The starting design is an antibody Fv, modelled against an ArsR family transcriptional regulator from a Candidatus Woesearchaeota archaeon. All structures and binding effects here are computed, not measured.

Target: MPVKRKYAELRRLLLENFSKGQKTVNQAATETGINWRTVDNHIIYLAGKGYLKEVFVSRYVKIYEITERGRTALAGGGV

Starting design: VH: EVQLVESGGGVVQPGGSLRLSCAASGFTSNYGAMSWIRQAPGKGLEWVSGILLFDGQTYYRDSVKGRFTISRDNSRKTLYLQMNSLRAEDTAVYYCAREIVIKGTADGFEYWGQGTTVTVSS VL: DIVMTQTPLSLPVTPGEPASISCRSNQDLLSRNGTYYLEWYLQKPGQSPRLLIYKVSNRASGVPDRFSGSGAGTDFTLRISRVEAEDVGVYYCMQGSQPPLTFGQGTKVDIK

Numbering is sequential along each chain. The Fv grips a target strand and loop running from Val55 to Ile63. Heavy-chain CDR-H3 pairs backbone to backbone with target Val57, and heavy-chain Glu99 and light-chain Glu39 form salt bridges with target Arg59. CDR-H2 covers target Tyr60 and reaches the Gln22 to Thr24 loop. This design is the first template, the best so far, on which substitutions are made.

Trial 1 is heavy-chain Thr105Met + light-chain Asn33Glu + light-chain Tyr37Gln. Thr105 grazes target Phe56 and Val57, Asn33 grazes target Val57, Ser58 and Lys62, and Tyr37 rests against target Arg59. Against the template, the set is predicted to leave a poorer binder. No reliable pose emerges. Losing the ring beside the arginine may contribute.

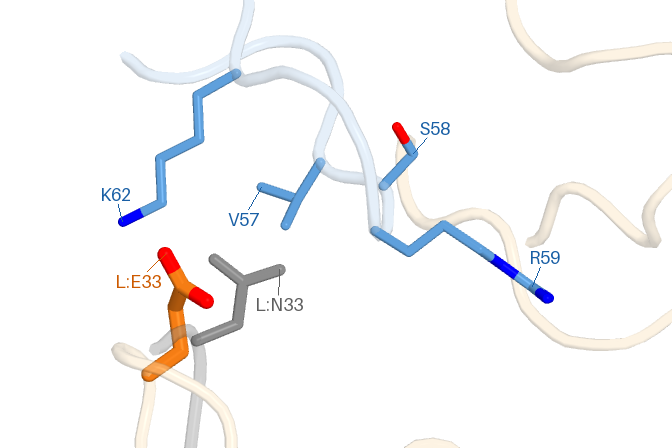
Light-chain Asn33Glu near target Val57, Ser58, Arg59 and Lys62, with the old side chain gray, the new one orange and the target blue. These views use one predicted model apiece and draw its polar contacts as dashes; the text counts only contacts that most of the models share.

Trial 2 is heavy-chain Tyr31Gln + Tyr59Ile. Tyr31 hydrogen-bonds to target Gln22 and lies against Phe56 and Ile63, while Tyr59 meets target Tyr60. Predicted verdict for this variant: a greatly impaired binder. Its placement is uncertain, and the cost cannot be divided between the two lost rings.

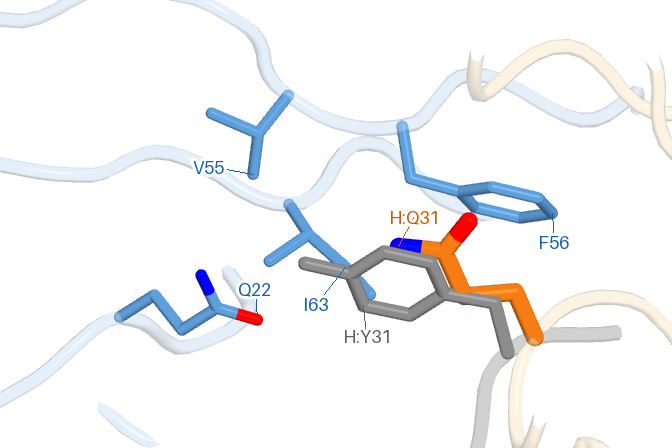
Heavy-chain Tyr31Gln beside target Gln22, Phe56 and Ile63.

Trial 3 is heavy-chain Ala33Glu + light-chain Ser97Val. Ala33 touches target Tyr60, and Ser97 has no steady partner. Predicted direction of binding: essentially none. Glu33 hydrogen-bonds to Tyr60, and Val97 brushes target Arg59 and Tyr60. Light-chain Arg32 gains a salt bridge with target Asp40 and light-chain Tyr37 reaches target Ser58, but heavy-chain Asp55 leaves target Gln27. The new polar bonds may only repay the cost of shedding water. The template stays.

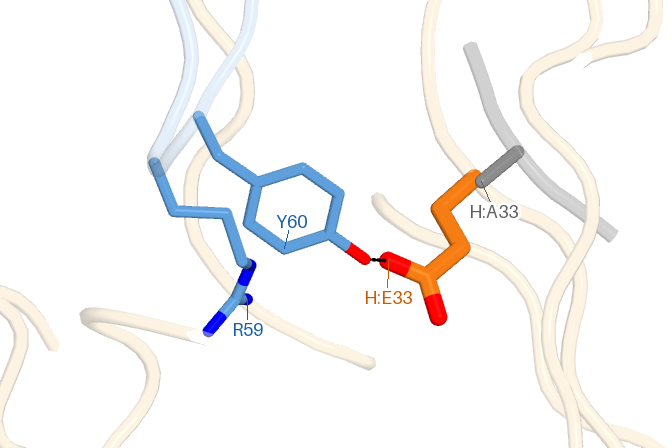
Heavy-chain Ala33Glu with target Arg59 and Tyr60.

Trial 4 is heavy-chain Gly32Asn + light-chain Tyr37Asp + light-chain Glu39Asp. Gly32 skims target Phe56, while Tyr37 and Glu39 both hold target Arg59. From what the model says, the set likely diminishes binding sharply. No dependable pose results. The shorter aspartates may fall short of the arginine, or asparagine may crowd the glycine site.

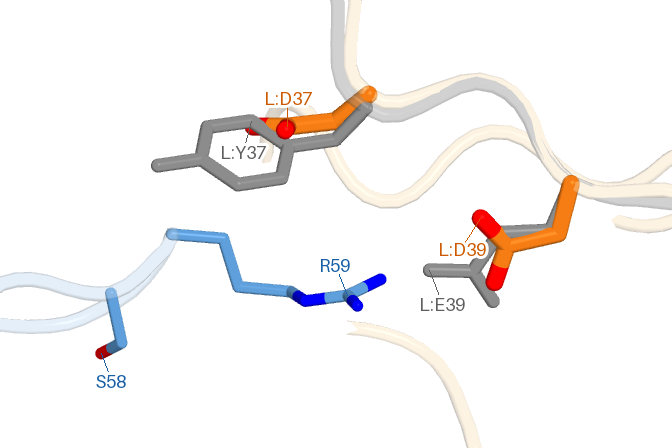
Light-chain Glu39Asp + Tyr37Asp, laid onto the template's pose, with target Ser58 and Arg59.

Trial 5 is heavy-chain Tyr59Ser + Asp107Asn. Tyr59 leans on target Tyr60, and Asp107 grazes target Arg59. The pair is predicted to leave binding about unchanged, and the template stays. Neither new residue holds a steady contact, so this ring and this charge both appear dispensable.

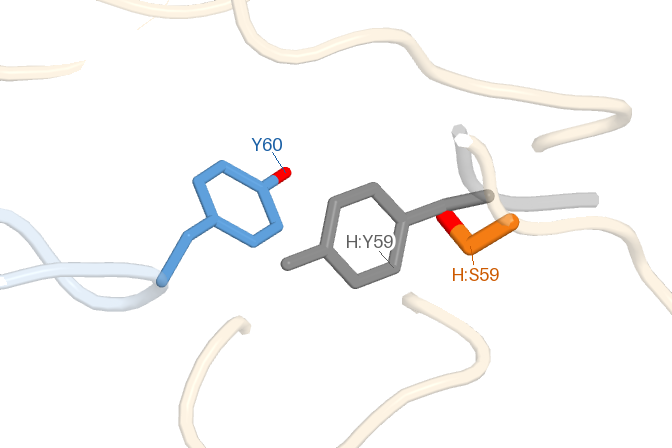
Heavy-chain Tyr59Ser beside target Tyr60.

Trial 6 is heavy-chain Asp55Gly + heavy-chain Thr105Ile + light-chain Tyr37Phe. Asp55 meets target Gln27, Thr105 skims target Phe56 and Val57, and Tyr37 flanks target Arg59. Predicted verdict: an impaired binder. The pose is unresolved. Keeping a ring at light-chain 37 does not suffice here, although either heavy-chain change could be responsible.

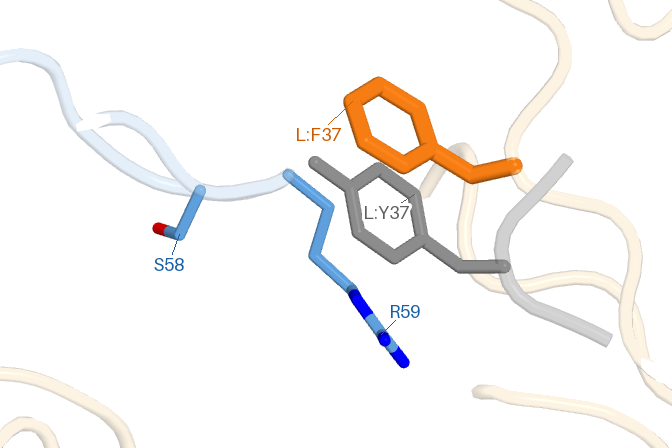
Light-chain Tyr37Phe near target Ser58 and Arg59.

Trial 7 is heavy-chain Leu52Asn + Glu99Asp + Asp107Asn. Leu52 sits against target Tyr60 and Val61, Glu99 pairs with target Arg59, and Asp107 brushes that arginine. Predicted direction of binding: downward. The model finds no convincing placement. Asp107Asn is tolerated in trial 5, so suspicion falls on the polar amide in a hydrophobic patch or on the shortened acid.

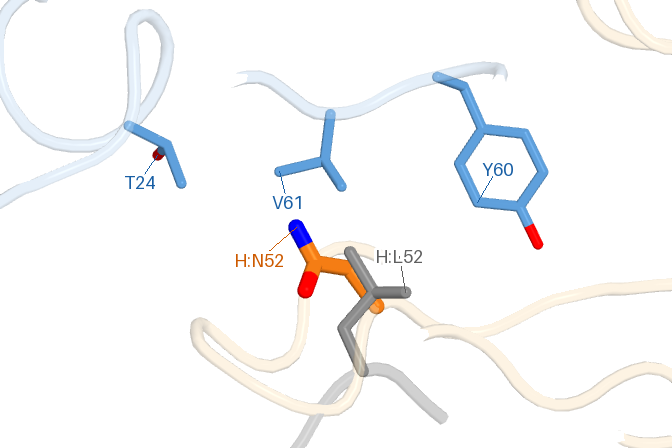
Heavy-chain Leu52Asn with target Thr24, Tyr60 and Val61.

Trial 8 is heavy-chain Ser35Val + light-chain Gly96Leu. Ser35 lightly touches target Tyr60, and Gly96 target Arg59. By the model, the pair likely has little effect on binding. Val35 has no steady partner. The backbones of light-chain Leu96 and Ser97 hydrogen-bond to Arg59, and light-chain Leu101 meets Tyr60, but both glutamate salt bridges to Arg59 disappear. One way of holding the arginine seems to replace another, and the template stays.

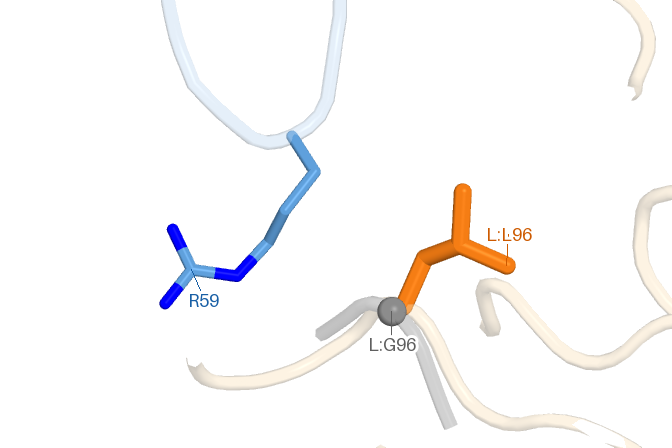
Light-chain Gly96Leu beside target Arg59.

Trial 9 is heavy-chain Phe54Met + Asp107Trp. Phe54 lies across target Gln22, Lys23, Thr24 and Ile63, and Asp107 is at the edge of target Arg59. Against the template, the prediction is a poorer binder. No trustworthy pose appears. Flexible methionine may not replace a flat ring, and tryptophan may be too bulky.

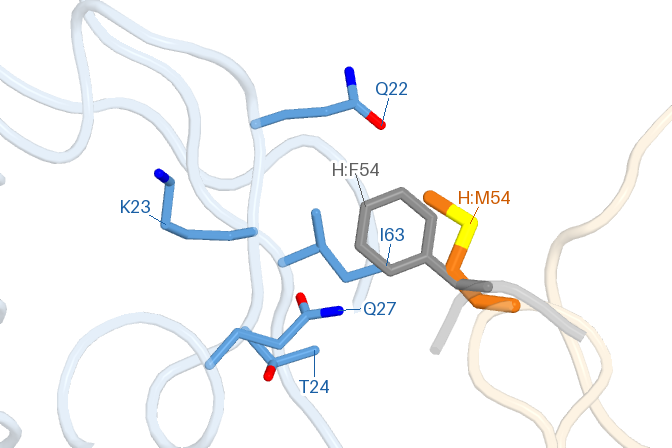
Heavy-chain Phe54Met among target Gln22, Lys23, Thr24, Gln27 and Ile63.

Trial 10 is heavy-chain Gly108Lys + light-chain Arg32Ser. Gly108 skims target Arg59, and Arg32 has no steady contact. Predicted verdict: an impaired binder. The placement is uncertain. A lysine near Arg59 could add both bulk and charge repulsion.

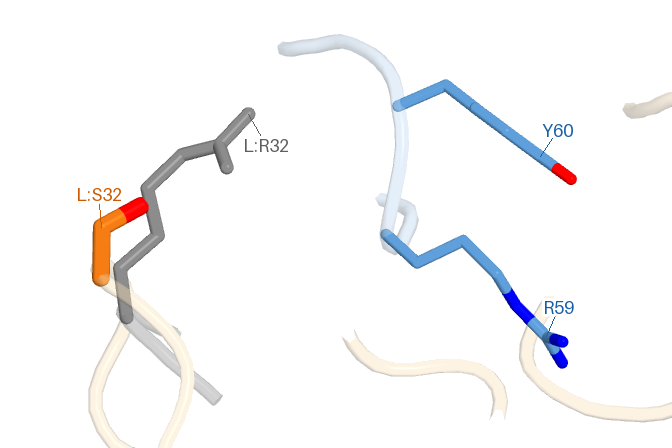
Light-chain Arg32Ser with target Arg59 and Tyr60.

Trial 11 is heavy-chain Gly32Arg + Ser35Gly + Gly108Pro. The old residues lightly touch target Phe56, Tyr60 and Arg59, respectively. Predicted direction of binding: steeply downward. No pose is reliable. Such light contacts hardly explain the loss, so the glycines may matter for space or loop shape.

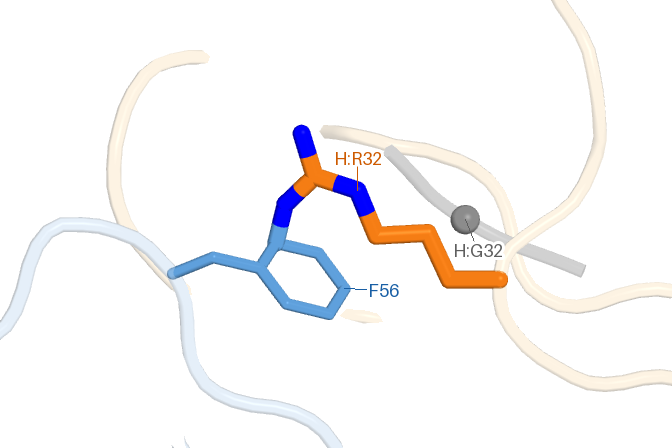
Heavy-chain Gly32Arg beside target Phe56.

Trial 12 is heavy-chain Gly32Tyr + Phe54Leu. Gly32 borders target Phe56, and Phe54 spans target Gln22 to Thr24 and Ile63. According to the model, the pair likely weakens binding greatly. The pose is unsettled. Asparagine, arginine and tyrosine at position 32 all accompany large losses, suggesting little room for a side chain, though none is tested alone.

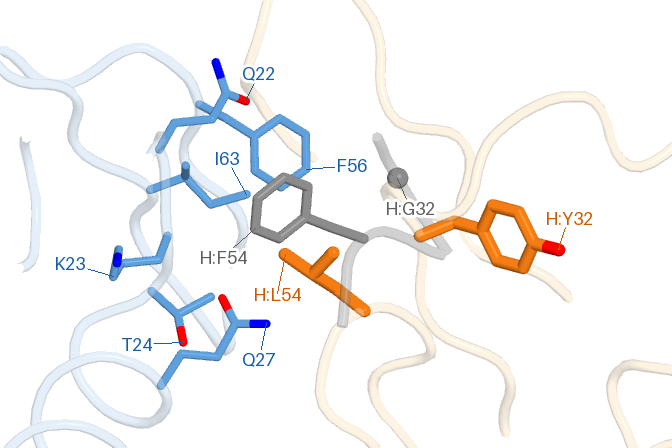
Heavy-chain Phe54Leu + Gly32Tyr with target Gln22, Thr24, Phe56 and Ile63.

Trial 13 is heavy-chain Tyr31Lys + heavy-chain Leu52Val + light-chain Pro99Val. Tyr31 contacts target Gln22, Phe56 and Ile63, Leu52 contacts target Tyr60 and Val61, and Pro99 has no steady partner. The set is predicted to leave a better binder and becomes the template. Lys31 gives up the Gln22 hydrogen bond but still lies against Phe56 and Ile63, plausibly through its long hydrocarbon stem, which the glutamine of trial 2 cannot match. Val52 keeps the leucine's partners, and Val99 adds contact with Tyr60. Heavy-chain Phe54 now reaches target Gln27, and heavy-chain Asp55 hydrogen-bonds to target Thr24. A closer overall fit is plausible, with the credit shared.

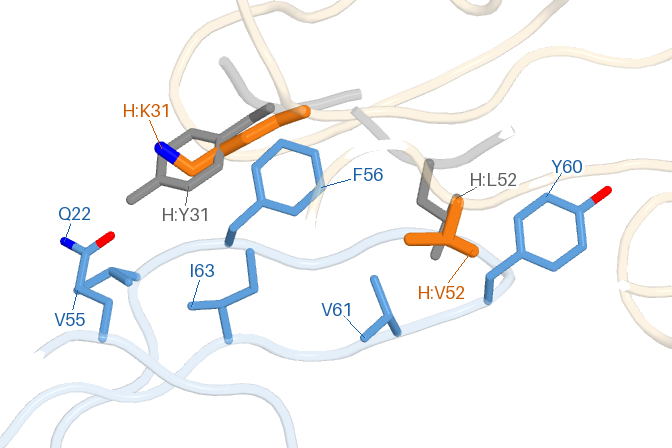
Heavy-chain Tyr31Lys + Leu52Val with target Gln22, Phe56, Tyr60, Val61 and Ile63.

Trial 14 is heavy-chain Phe54Asn + heavy-chain Ala106Leu + light-chain Leu101Trp. Phe54 covers target Gln22, Thr24, Gln27 and Ile63. Ala106 touches target Phe56 and pairs with the Val57 backbone, and Leu101 now rests against target Arg59. Predicted verdict: a severely impaired binder. No credible pose emerges. The broad ring is lost again, and the larger side chains may crowd the strand pairing and the arginine.

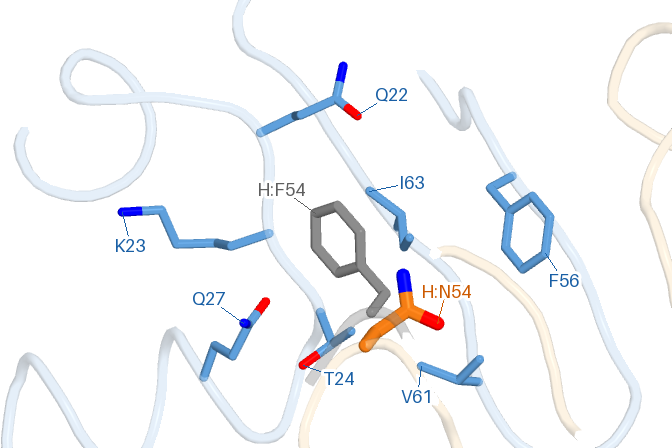
Heavy-chain Phe54Asn among target Gln22, Thr24, Gln27 and Ile63.

Trial 15 is heavy-chain Gly108Tyr + light-chain Val99Ile. Gly108 grazes target Arg59, and Val99 meets target Tyr60. Predicted direction of binding: downward. Both contacts persist, and heavy-chain Thr105 gains a hydrogen bond to the target Val57 backbone. The contacts do not explain the decline, though every replacement of Gly108 has accompanied a loss.

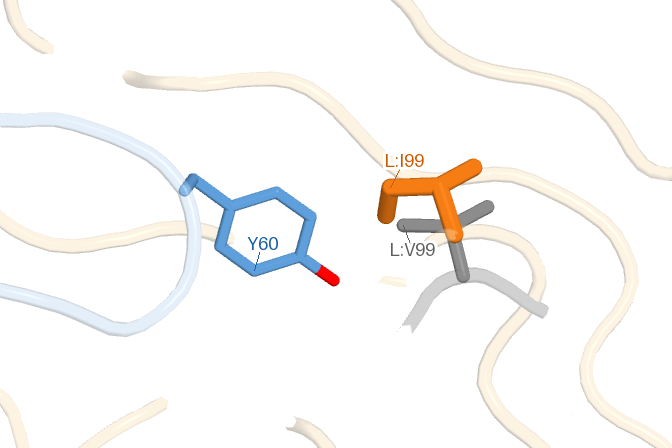
Light-chain Val99Ile beside target Tyr60.

Trial 16 is heavy-chain Gln57Asp + light-chain Tyr37Glu + light-chain Leu101Asp. In this template, Gln57 hydrogen-bonds to target Asn26, Tyr37 lies along target Ser58 and Arg59, and Leu101 touches Arg59. From what the model says, the set likely diminishes binding. Asp57 only brushes Asn26, Glu37 keeps just Arg59, and Asp101 hydrogen-bonds to target Tyr60. Heavy-chain Asp107 loses a backbone hydrogen bond to Arg59. The added acids form no new salt bridge, and may be poor replacements for the surfaces enclosing the arginine.

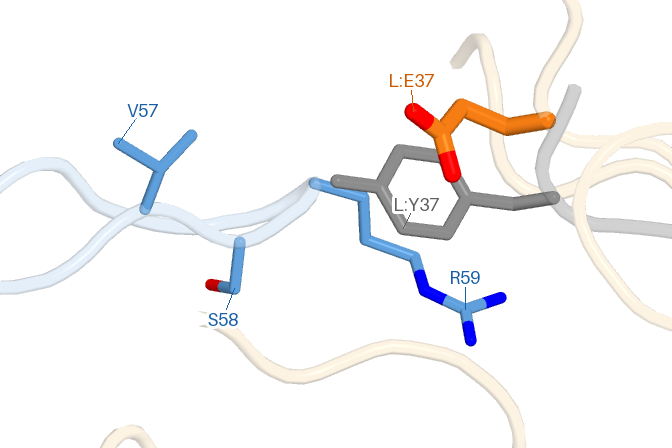
Light-chain Tyr37Glu near target Val57, Ser58 and Arg59.

Trial 17 is heavy-chain Gln57Ser + Gly104Asn. Gln57 bonds to target Asn26, and Gly104 pairs with the target Val57 backbone. The pair is predicted to leave a better binder and is carried forward. Ser57 only skims Asn26, so that hydrogen bond seems expendable. Asn104 keeps the backbone pairing and adds contact with target Val55, a possible but unisolated source of the gain.

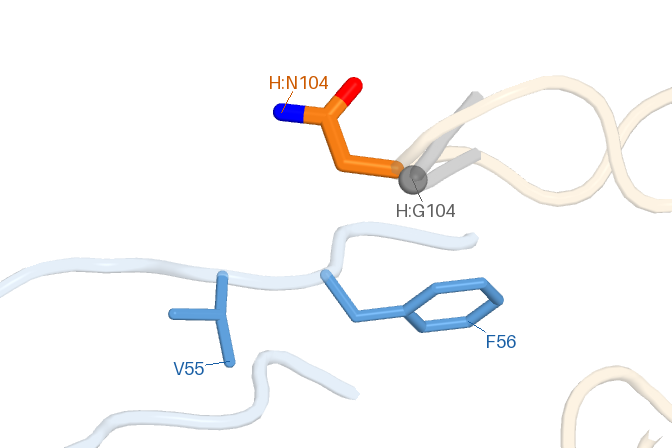
Heavy-chain Gly104Asn with target Val55 and Phe56.

Trial 18 is light-chain Thr35Val + Ala60Leu. Neither old residue has a steady target contact. Predicted verdict: an improved binder, which becomes the template. The new residues also lack steady contacts, but light-chain Asn33 now settles against target Val57. Any benefit is probably indirect, perhaps through the shape of CDR-L1.

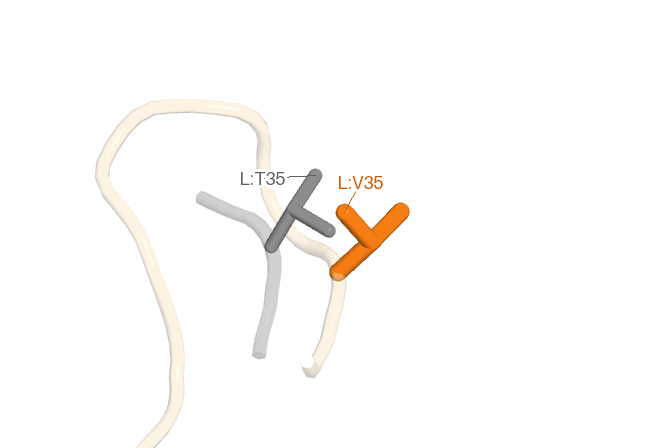
Light-chain Thr35Val, with no target residue close enough to draw.

The best design overall carries heavy-chain Tyr31Lys + Leu52Val + Gln57Ser + Gly104Asn and light-chain Thr35Val + Ala60Leu + Pro99Val. It is predicted to bind far better than the start, with moderate confidence in the interface.

Final design: VH: EVQLVESGGGVVQPGGSLRLSCAASGFTSNKGAMSWIRQAPGKGLEWVSGIVLFDGSTYYRDSVKGRFTISRDNSRKTLYLQMNSLRAEDTAVYYCAREIVIKNTADGFEYWGQGTTVTVSS VL: DIVMTQTPLSLPVTPGEPASISCRSNQDLLSRNGVYYLEWYLQKPGQSPRLLIYKVSNRLSGVPDRFSGSGAGTDFTLRISRVEAEDVGVYYCMQGSQVPLTFGQGTKVDIK

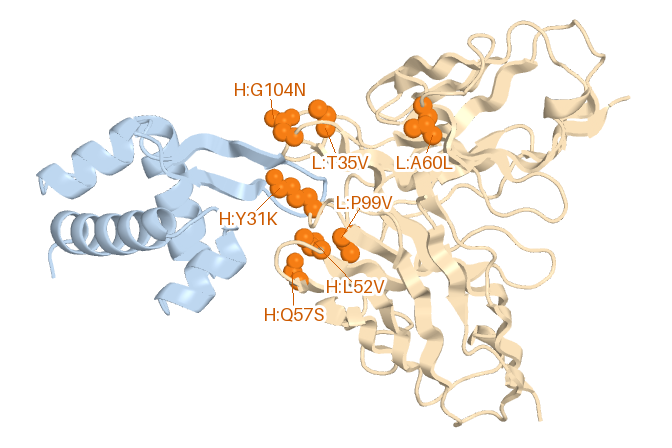
The final complex, with the target pale blue, the binder pale orange and the changed side chains as orange spheres.

On this target, the predictions favor backbone pairing with Val57 through heavy-chain positions 104 and 106. Target Arg59 suits the reach of heavy-chain Glu99 and light-chain Glu39, flanked by light-chain Tyr37 and Leu101, although backbone hydrogen bonds can stand in for the salt bridges. Target Tyr60 suits compact nonpolar residues at heavy-chain 52 and light-chain 99. Target Phe56 and Ile63 accept a ring or a long hydrocarbon stem at heavy-chain 31. Heavy-chain Phe54 spreads over the target's Gln22 to Thr24 loop, with heavy-chain Asp55 bonding to Thr24. At the rim, light-chain Arg32 pairs with target Asp40, and light-chain Asn33 bonds to the target Ser58 backbone.

The predictions disfavor replacing heavy-chain Gly32, Phe54 or Gly108, or light-chain Tyr37, and shortening the glutamates or crowding more acids around target Arg59. Each of these cautions is inferred from combined substitutions.